# Antibody Fv variants against Cmr5

The binder covers a largely helical surface and an adjoining loop on Cmr5, a CRISPR type III-B/RAMP module-associated protein from the TACK group. All structures and outcomes here are computed, and none has been checked by experiment.

Target: MEIVKAVLENNYKYFYSQIKSETSYRNIHEILATILDTAEGMNPNDAISFLKKQLPRVYVIIEYQNARGQIYNGLRDLLINVINELLSANASNIKDLIRNARLLIDSLAVIAKEVG

Starting Fv: VH: EVQLLESGGGLVQPGGSLRLSCAASGFTFDNFDMSWVRQAPGKGLEWVSSIDPFGGNSYYADSVKGRFTISRDNSKNTLYLQMNSLRAEDTAVYYCARQASLLKFDPSDVPVWGQGTTVTVSS VL: QAVLTQPASLSASPGASASLTCTLRSGFDVGVYYVYWYQQKPGSPPQYLLRYFADSAKQQGSGVPSRFSGSKDASANAGILLISGLQSEDEADYYCMIQDRGRLVFGGGTKLTVL

Predicted starting complex, target first:
């Protein structure tokens, strides 16, 4: 919850500046949210295997959108580091990491809505 | 009480090998990323290598890639660094470190450092 | 690749404040990283002080006095360690760090002298 409050309250203006448009972020958000929701419904070992198969594609999409100027470097690097942490999960922490990652990307979606 | 205790340092000739160990206690070892960080005499801190909780991914500084191998044995709560083809510039105190993370919000999950073990590479 | 730059030395008087900067290389944005701070005294291992992402996302190390605090200067792309009410025992080397793409990136360290 600390990082969500940082995004929506303390550093709102900063994250607002990192999002070019609602549409540019929504594309990344929808893909990542779908992957995380699917993994949340799995047992921990299956979730780890699923994320290892799916998250590299999201990494490529994030880099591509940044190269096209659709997301700025700050947002790119934040999302990349979220993905790296999810990929280092174990069975005992994967559910918490999925939940916390989901909250973070949703907080950014709230800001993206305001960007328009 | 969270503790990290390094061992296995010593004097070795260039081209030689050493294996460092780090015994962990006081926490659930396999929940954490672990790292080796070194400090040459009179110099700053230099990251050497990191490893995921179950060893799925390992990361290396360019200066050691291909010569050093990080590993862990979660059943023994122990982190290892196998150092091969040692060079004089590898002379340093080697620290074992537990890392905090971006997505873990538990206030007790703070970085912790060991006391270090000294590696001296000289002819 | 991310790089952190710290001034090599800083001097301040007892009772004053010291502001230690940790500048992140252009192309990376300090706003999306926890900036970690470590204190190291001669002959000792580094000790964790604190990490700072934002005012609502920060963590003080156990036993670290509240006169140590973290912040960021967005215009300089820098993390800041503020030490207020300087005491002689605050004389030490101070390192900043970020985690990026599975790597730890350390600054070169600042030697703080309390005179």
């Amino acid at each position: 919850m600390e990082i969500v409050k940082a995004v929506l309250e303390n550093n709102y203006k900063y994250f607002y500046s990192q999002i070019k448009s609602e549409t540019s972020y929504r594309n990344i958000h929808e893909i990542l949210a779908t992957i995380l929701d699917t993994a949340e419904g799995m047992n921990p070992n299956d979730a780890i295997s699923f994320l290892k198969k799916q998250l590299p594609r999201v990494y490529v999409i994030i880099e591509y959108q940044n190269a096209r100027g659709q997301i700025y470097n700050g947002l790119r690097d934040l999302l990349i580091n979220v993905i790296n942490e999810l990929l280092s999960a174990n069975a005992s922490n994967i559910k918490d990491l999925i939940r916390n990652a989901r909250l973070l990307i949703d907080s950014l979606a709230v800001i993206a809505k305001e960007v328009g | 009480e969270v503790q990290l205790l390094e061992s296995g340092g010593g004097l070795v000739q260039p081209g030689g090998s050493l294996r460092l160990s780090c015994a962990a206690s006081g926490f659930t070892f396999d929940n954490f990323d672990m790292s080796w960080v070194r400090q040459a005499p009179g110099k700053g801190l230099e990251w050497v290598s990191s490893i995921d909780p179950f060893g799925g991914n390992s990361y290396y500084a360019d200066s050691v890639k291909g010569r050093f191998t990080i590993s862990r044995d979660n059943s023994k709560n122990t982190l290892y660094l196998q150092m091969n083809s040692l060079r004089a510039e590898d002379t340093a105190v080697y620290y074992c470190a537990r890392q905090a993370s971006l997505l873990k919000f538990d206030p007790s999950d703070v970085p912790v450092w060991g006391q270090g073990t000294t590696v001296t590479v000289s002819s | 690749q991310a790089v952190l730059t710290q001034p090599a030395s800083l001097s301040a008087s007892p009772g004053a404040s010291a502001s230690l900067t940790c500048t992140l290389r252009s192309g990376f944005d300090v706003g999306v990283y926890y900036v970690y701070w470590y204190q190291q005294k001669p002959g000792s291992p580094p000790q964790y002080l604190l990490r700072y992402f934002a005012d609502s996302a920060k963590q003080q190390g156990s036993g670290v006095p509240s006169r140590f605090s973290g912040s960021k200067d967005a215009s300089a792309n820098a993390g800041i360690l503020l030490i207020s009410g300087l005491q002689s025992e605050d004389e030490a080397d101070y390192y900043c760090m970020i985690q990026d793409r599975g790597r730890l990136v350390f600054g070169g360290g600042t030697k703080l002298t309390v005179l």

H: and L: mark the binder's heavy and light chains, and unprefixed residues belong to the target. Numbering is sequential along each chain. Each mutant is made from, and compared with, the parent, meaning the best design so far.

1. H:Asp30Ser and H:Asn31Asp change residues that hydrogen-bond to the loop at Asn90, and L:Asp29Glu changes one bonded to Tyr14. Given these edits, the binder is predicted to bind far better, and the mutant becomes the parent. Those bonds persist, while L:Glu29 adds packing against Gln18, Asn73 and Gly74 and a backbone bond to Asp77. Its longer reach may explain the gain, though no edit is tested alone.

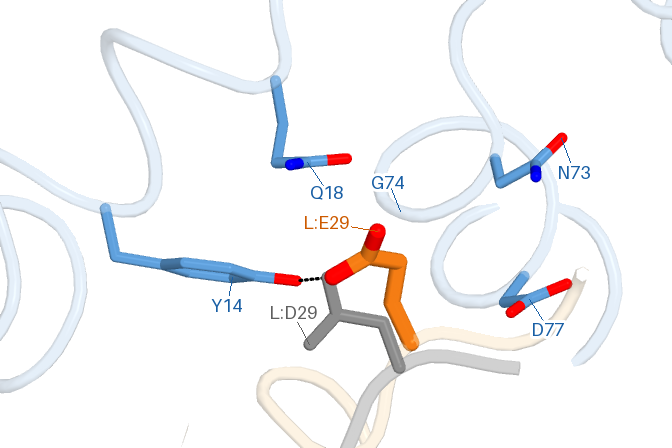
L:Asp29Glu with Tyr14, Gln18 and Asp77, showing the old side chain in gray, the new in orange and target residues in blue. Each close-up shows one of several predicted models, with close polar atoms joined by dashes; a bond that most other predictions lack is treated as absent in the text.

2. H:Leu102Lys, L:Tyr34Leu, L:Ser56Arg and L:Gly102Ser come together. H:Leu102 and L:Tyr34 rest on Ile3, L:Ser56 hydrogen-bonds to Glu2, Ala6 and Asn10, and L:Gly102 grazes Asn84. Relative to the parent, the modelled association weakens sharply. No reliable pose emerges; placing a charge beside nonpolar Ile3 is one possible cause.

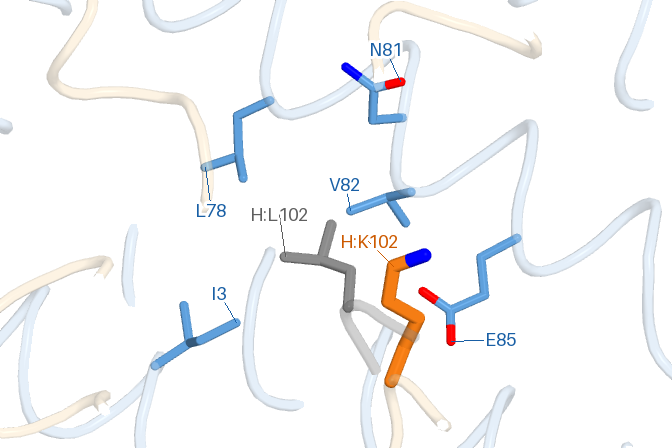
H:Leu102Lys, overlaid on the parent's pose, with Ile3, Asn81 and Glu85.

3. H:Leu103Tyr, L:Val32Asn and L:Ala57Met replace nonpolar residues. The leucine lies against Val82, Glu85 and Ala101, the valine among Tyr14, Phe15 and Leu78, and the alanine on Glu2 and Ile3. With these installed, the Fv is expected to prove a far inferior binder. It cannot be placed with confidence, perhaps because these patches suit compact, nonpolar side chains.

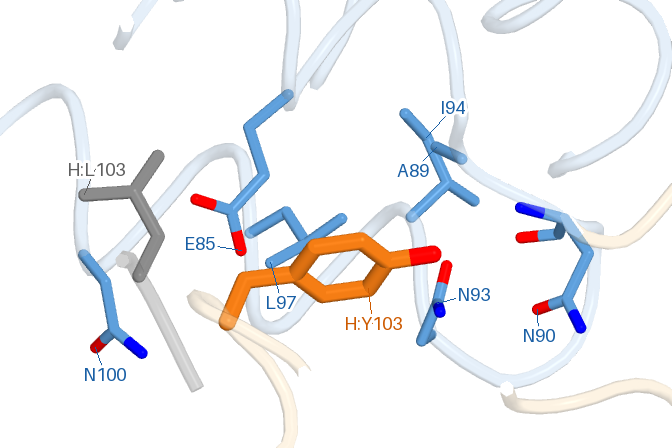
H:Leu103Tyr, overlaid on the parent's pose, with Glu85, Leu97 and Asn100.

4. The edits are H:Pro53His, L:Phe28Lys, L:Glu29Asn and L:Tyr33Arg. The proline contacts Ser88 and Asn90, the phenylalanine brushes Arg76, and the glutamate and tyrosine both bond to Asp77. Predicted binding goes down steeply. The pose is uncertain, but a more positive loop might be repelled by Arg76.

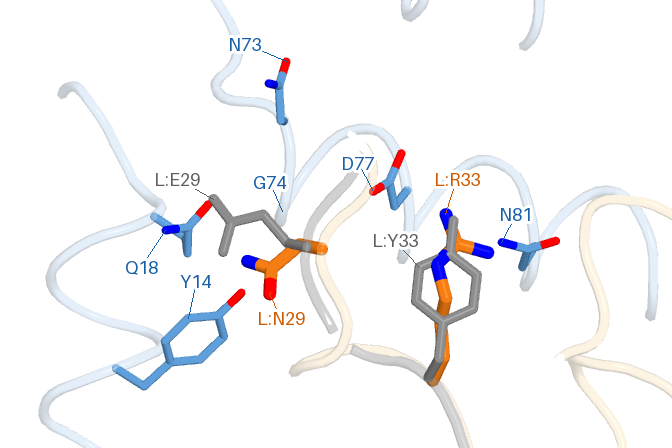
L:Glu29Asn and L:Tyr33Arg, overlaid on the parent's pose, with Tyr14, Gln18 and Asp77.

5. H:Asp31Ser and L:Gly27Ile alter residues bonded to Asn90 and Ser92, and to Asn73 and Arg76, respectively, while H:Leu102Phe and L:Tyr34Met alter neighbours of Ile3. If you make these edits, computed binding falls greatly. With no dependable pose, contacts cannot explain the loss.

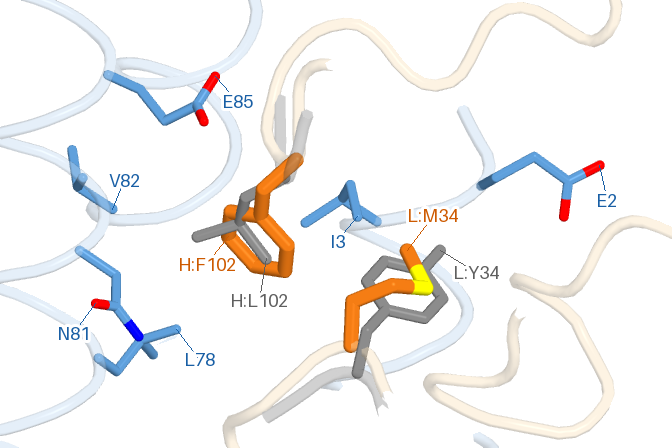
H:Leu102Phe and L:Tyr34Met with Ile3, Asn81 and Glu85.

6. H:Lys104Met and L:Phe28Arg change residues lightly touching Leu97 and Arg76, respectively, and L:Glu29Leu and L:Val32Leu change partners of Tyr14. In this mutant, predicted binding is greatly diminished. The placement is unreliable, although leucine could not supply the side-chain hydrogen bond of L:Glu29, which may contribute.

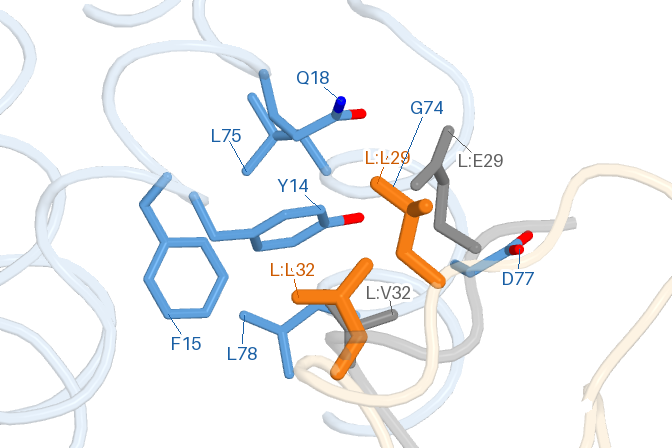
L:Val32Leu and L:Glu29Leu with Tyr14, Phe15 and Leu78.

7. H:Gly56Pro replaces a glycine that skims Lys52, and L:Tyr33Asn a tyrosine that lies against and bonds to Asp77. Given this pair, the binder is expected to bind far worse. It adopts a different pose, in which neither new residue holds a consistent contact. Either a constrained backbone or the missing ring could be responsible.

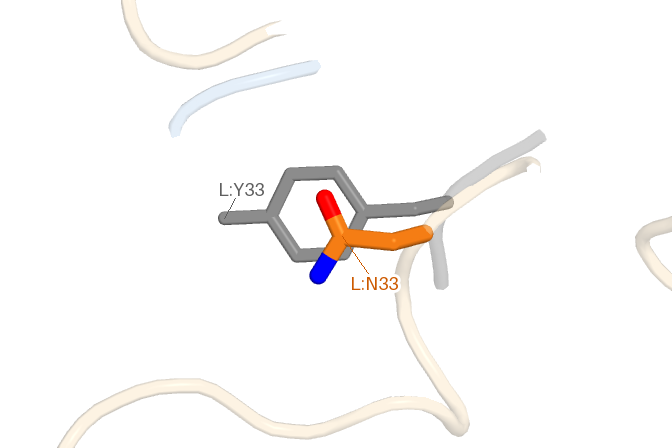
L:Tyr33Asn, with the parent overlaid on the mutant's pose and no target residue near enough to draw.

8. H:Phe54Asn removes a ring resting on Asn90, and L:Gly31Pro changes a residue just touching Tyr14 and Phe15. Relative to the parent, the predicted association strengthens, and both edits are carried forward. H:Asn54 hydrogen-bonds to the backbone of Ser88 and Ala89, and L:Pro31 sits against Tyr14. An amide probably suits that exposed backbone, and proline may steady its own loop.

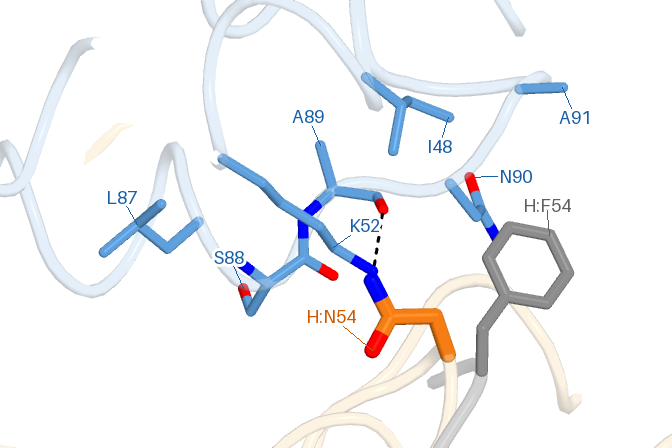
H:Phe54Asn with Ser88, Ala89 and Asn90.

9. H:Asp33Asn and H:Asp52Asn neutralize acids near Ser88. L:Phe53Met replaces a ring on Ile3 and Ala6, and L:Ser56Met a serine bonded to Glu2, Ala6 and Asn10. With these installed, the Fv is modelled as an inferior binder. H:Asn52 gains a bond to Ser88, but L:Met53 leaves Ala6 and L:Met56 lacks the hydroxyl's bonds. These losses plausibly outweigh the gain.

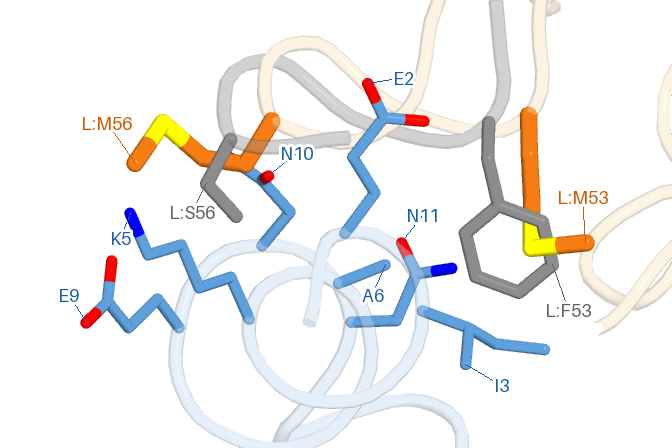
L:Ser56Met and L:Phe53Met with Ile3, Ala6 and Asn10.

10. The edits are H:Ser30Asn, H:Asp33Ser, H:Pro53Ala and L:Gln99Thr. The serine's backbone bonds to Asn90, the proline rests on Ser88, and the aspartate and glutamine graze Ser88 and Asn81, respectively. Predicted binding goes up, making this the parent. The backbone of H:Ala53 bonds to Ser88 and Asn90, and H:Asn54 reaches the backbone of Leu87. The backbone NH that proline lacks may be what helps, since the other edited positions keep their old contacts.

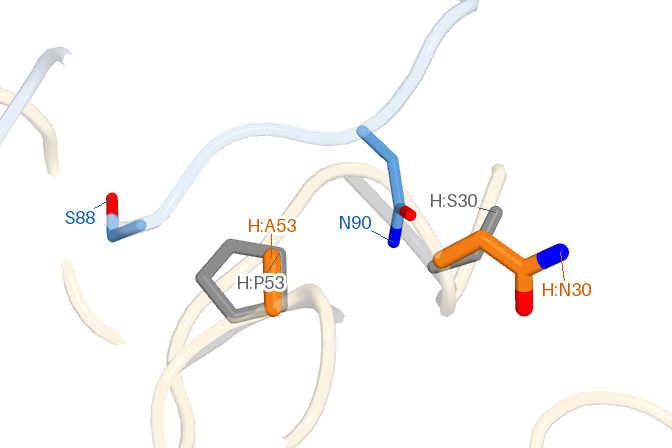
H:Pro53Ala and H:Ser30Asn with Ser88 and Asn90.

11. H:Asn30Ser and L:Pro31Gly restore earlier residues beside Asn90 and Tyr14. H:Phe105Glu replaces a ring on Glu2, Ile3 and Asn100, and L:Arg101Met an arginine salt-bridged to Asp77. If you make these edits, modelled binding drops sharply. H:Glu105 bonds to the backbone of Glu2 and Ile3, but L:Met101 retains only Ile80, and H:Asn54 loses bonds. The missing salt bridge probably contributes.

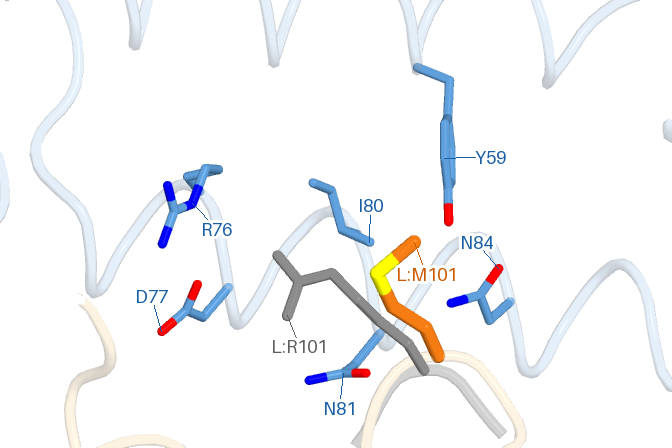
L:Arg101Met with Arg76, Asp77 and Ile80.

12. H:Phe105Gly and L:Arg101Phe replace the same ring and arginine, while L:Glu29Gln changes the residue bonded to Tyr14 and Gln18. In this mutant, computed binding is much diminished. H:Gly105 has no lasting contact, L:Gln29 shifts to Asn73 and Gly74, and L:Phe101 lies against Tyr59, Ile80 and Asn84. The new packing apparently cannot repay the lost ring and polar bonds.

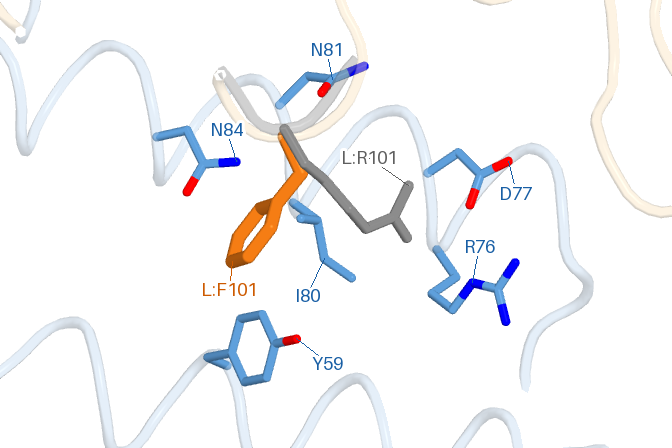
L:Arg101Phe with Tyr59, Asp77, Ile80 and Asn84.

13. H:Asn30Ile and L:Arg101Asn change partners of Asn90 and Asp77, while L:Tyr33Leu and L:Asp55Arg change residues that brush Asn81 and Asn10. Given these edits, the binder is predicted to bind worse. H:Ile30 keeps its backbone bond, L:Arg55 gains one to Asn10, and L:Asn101 bonds to Asn84. The likely cost is losing the salt bridge and the bond from L:Asp100 to Asn81.

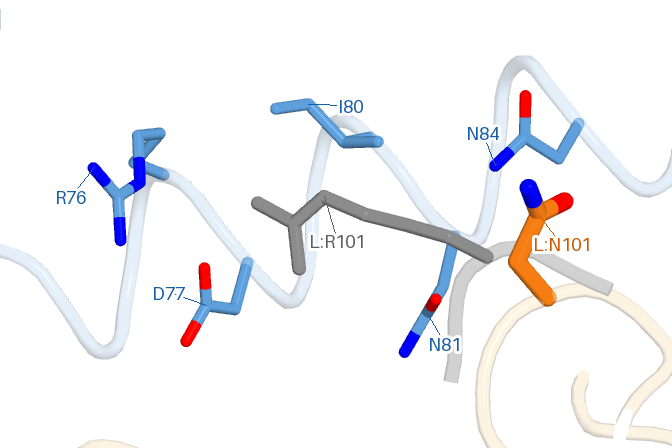
L:Arg101Asn with Asp77, Asn81 and Asn84.

14. H:Asn54Phe removes the amide bonded to the backbone from Leu87 to Ala89, and L:Pro31His and L:Val32Met enlarge residues on Tyr14. Relative to the parent, the predicted association weakens greatly. H:Phe54 merely rests on Ala89 and Asn90. L:His31 stays on Tyr14, but L:Met32 and L:Glu29 lose it. Missing hydrogen bonds and crowding may both matter.

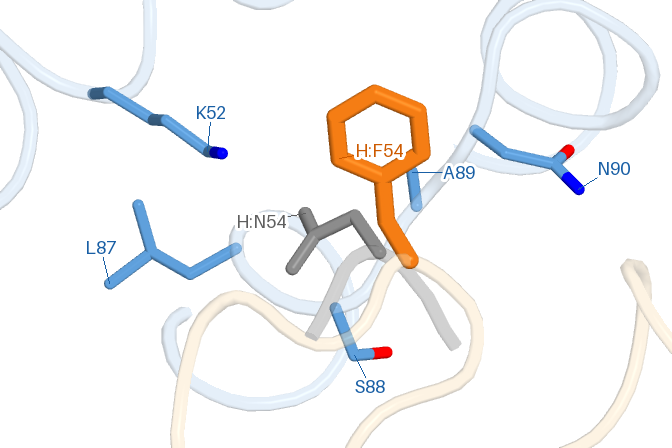
H:Asn54Phe with Leu87, Ser88, Ala89 and Asn90.

The best design overall is mutant 10, which has a confidently modelled interface and is predicted to bind far better than the start. It carries H:Asp30Asn, H:Asn31Asp, H:Asp33Ser, H:Pro53Ala, H:Phe54Asn, L:Asp29Glu, L:Gly31Pro and L:Gln99Thr.

Final Fv: VH: EVQLLESGGGLVQPGGSLRLSCAASGFTFNDFSMSWVRQAPGKGLEWVSSIDANGGNSYYADSVKGRFTISRDNSKNTLYLQMNSLRAEDTAVYYCARQASLLKFDPSDVPVWGQGTTVTVSS VL: QAVLTQPASLSASPGASASLTCTLRSGFEVPVYYVYWYQQKPGSPPQYLLRYFADSAKQQGSGVPSRFSGSKDASANAGILLISGLQSEDEADYYCMITDRGRLVFGGGTKLTVL

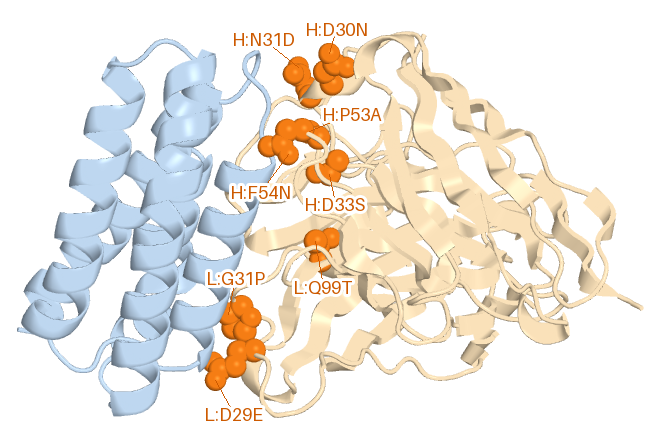
The final complex, with the target pale blue, the binder pale orange and side chains that differ from the start as orange spheres.

The predictions favor hydrogen bonds to the stretch from Leu87 to Asn93, supplied by H:Asn54, H:Asp31 and the backbone of H:Ala53. On the helices they favor nonpolar packing: H:Leu102 and H:Leu103 around Val82, H:Phe105 on Ile3, L:Phe53 on Ala6, and compact L:Pro31 and L:Val32 at Tyr14. The preferred polar partners are L:Glu29 for Tyr14 and Gln18, L:Ser56 for Asn10, and L:Arg101 for Asp77.

They disfavor phenylalanine at H:54, an uncharged residue at L:29 or L:101, and added bulk or polarity at H:102, H:103 and L:32. Because every mutant combines edits, each single-position preference remains an inference.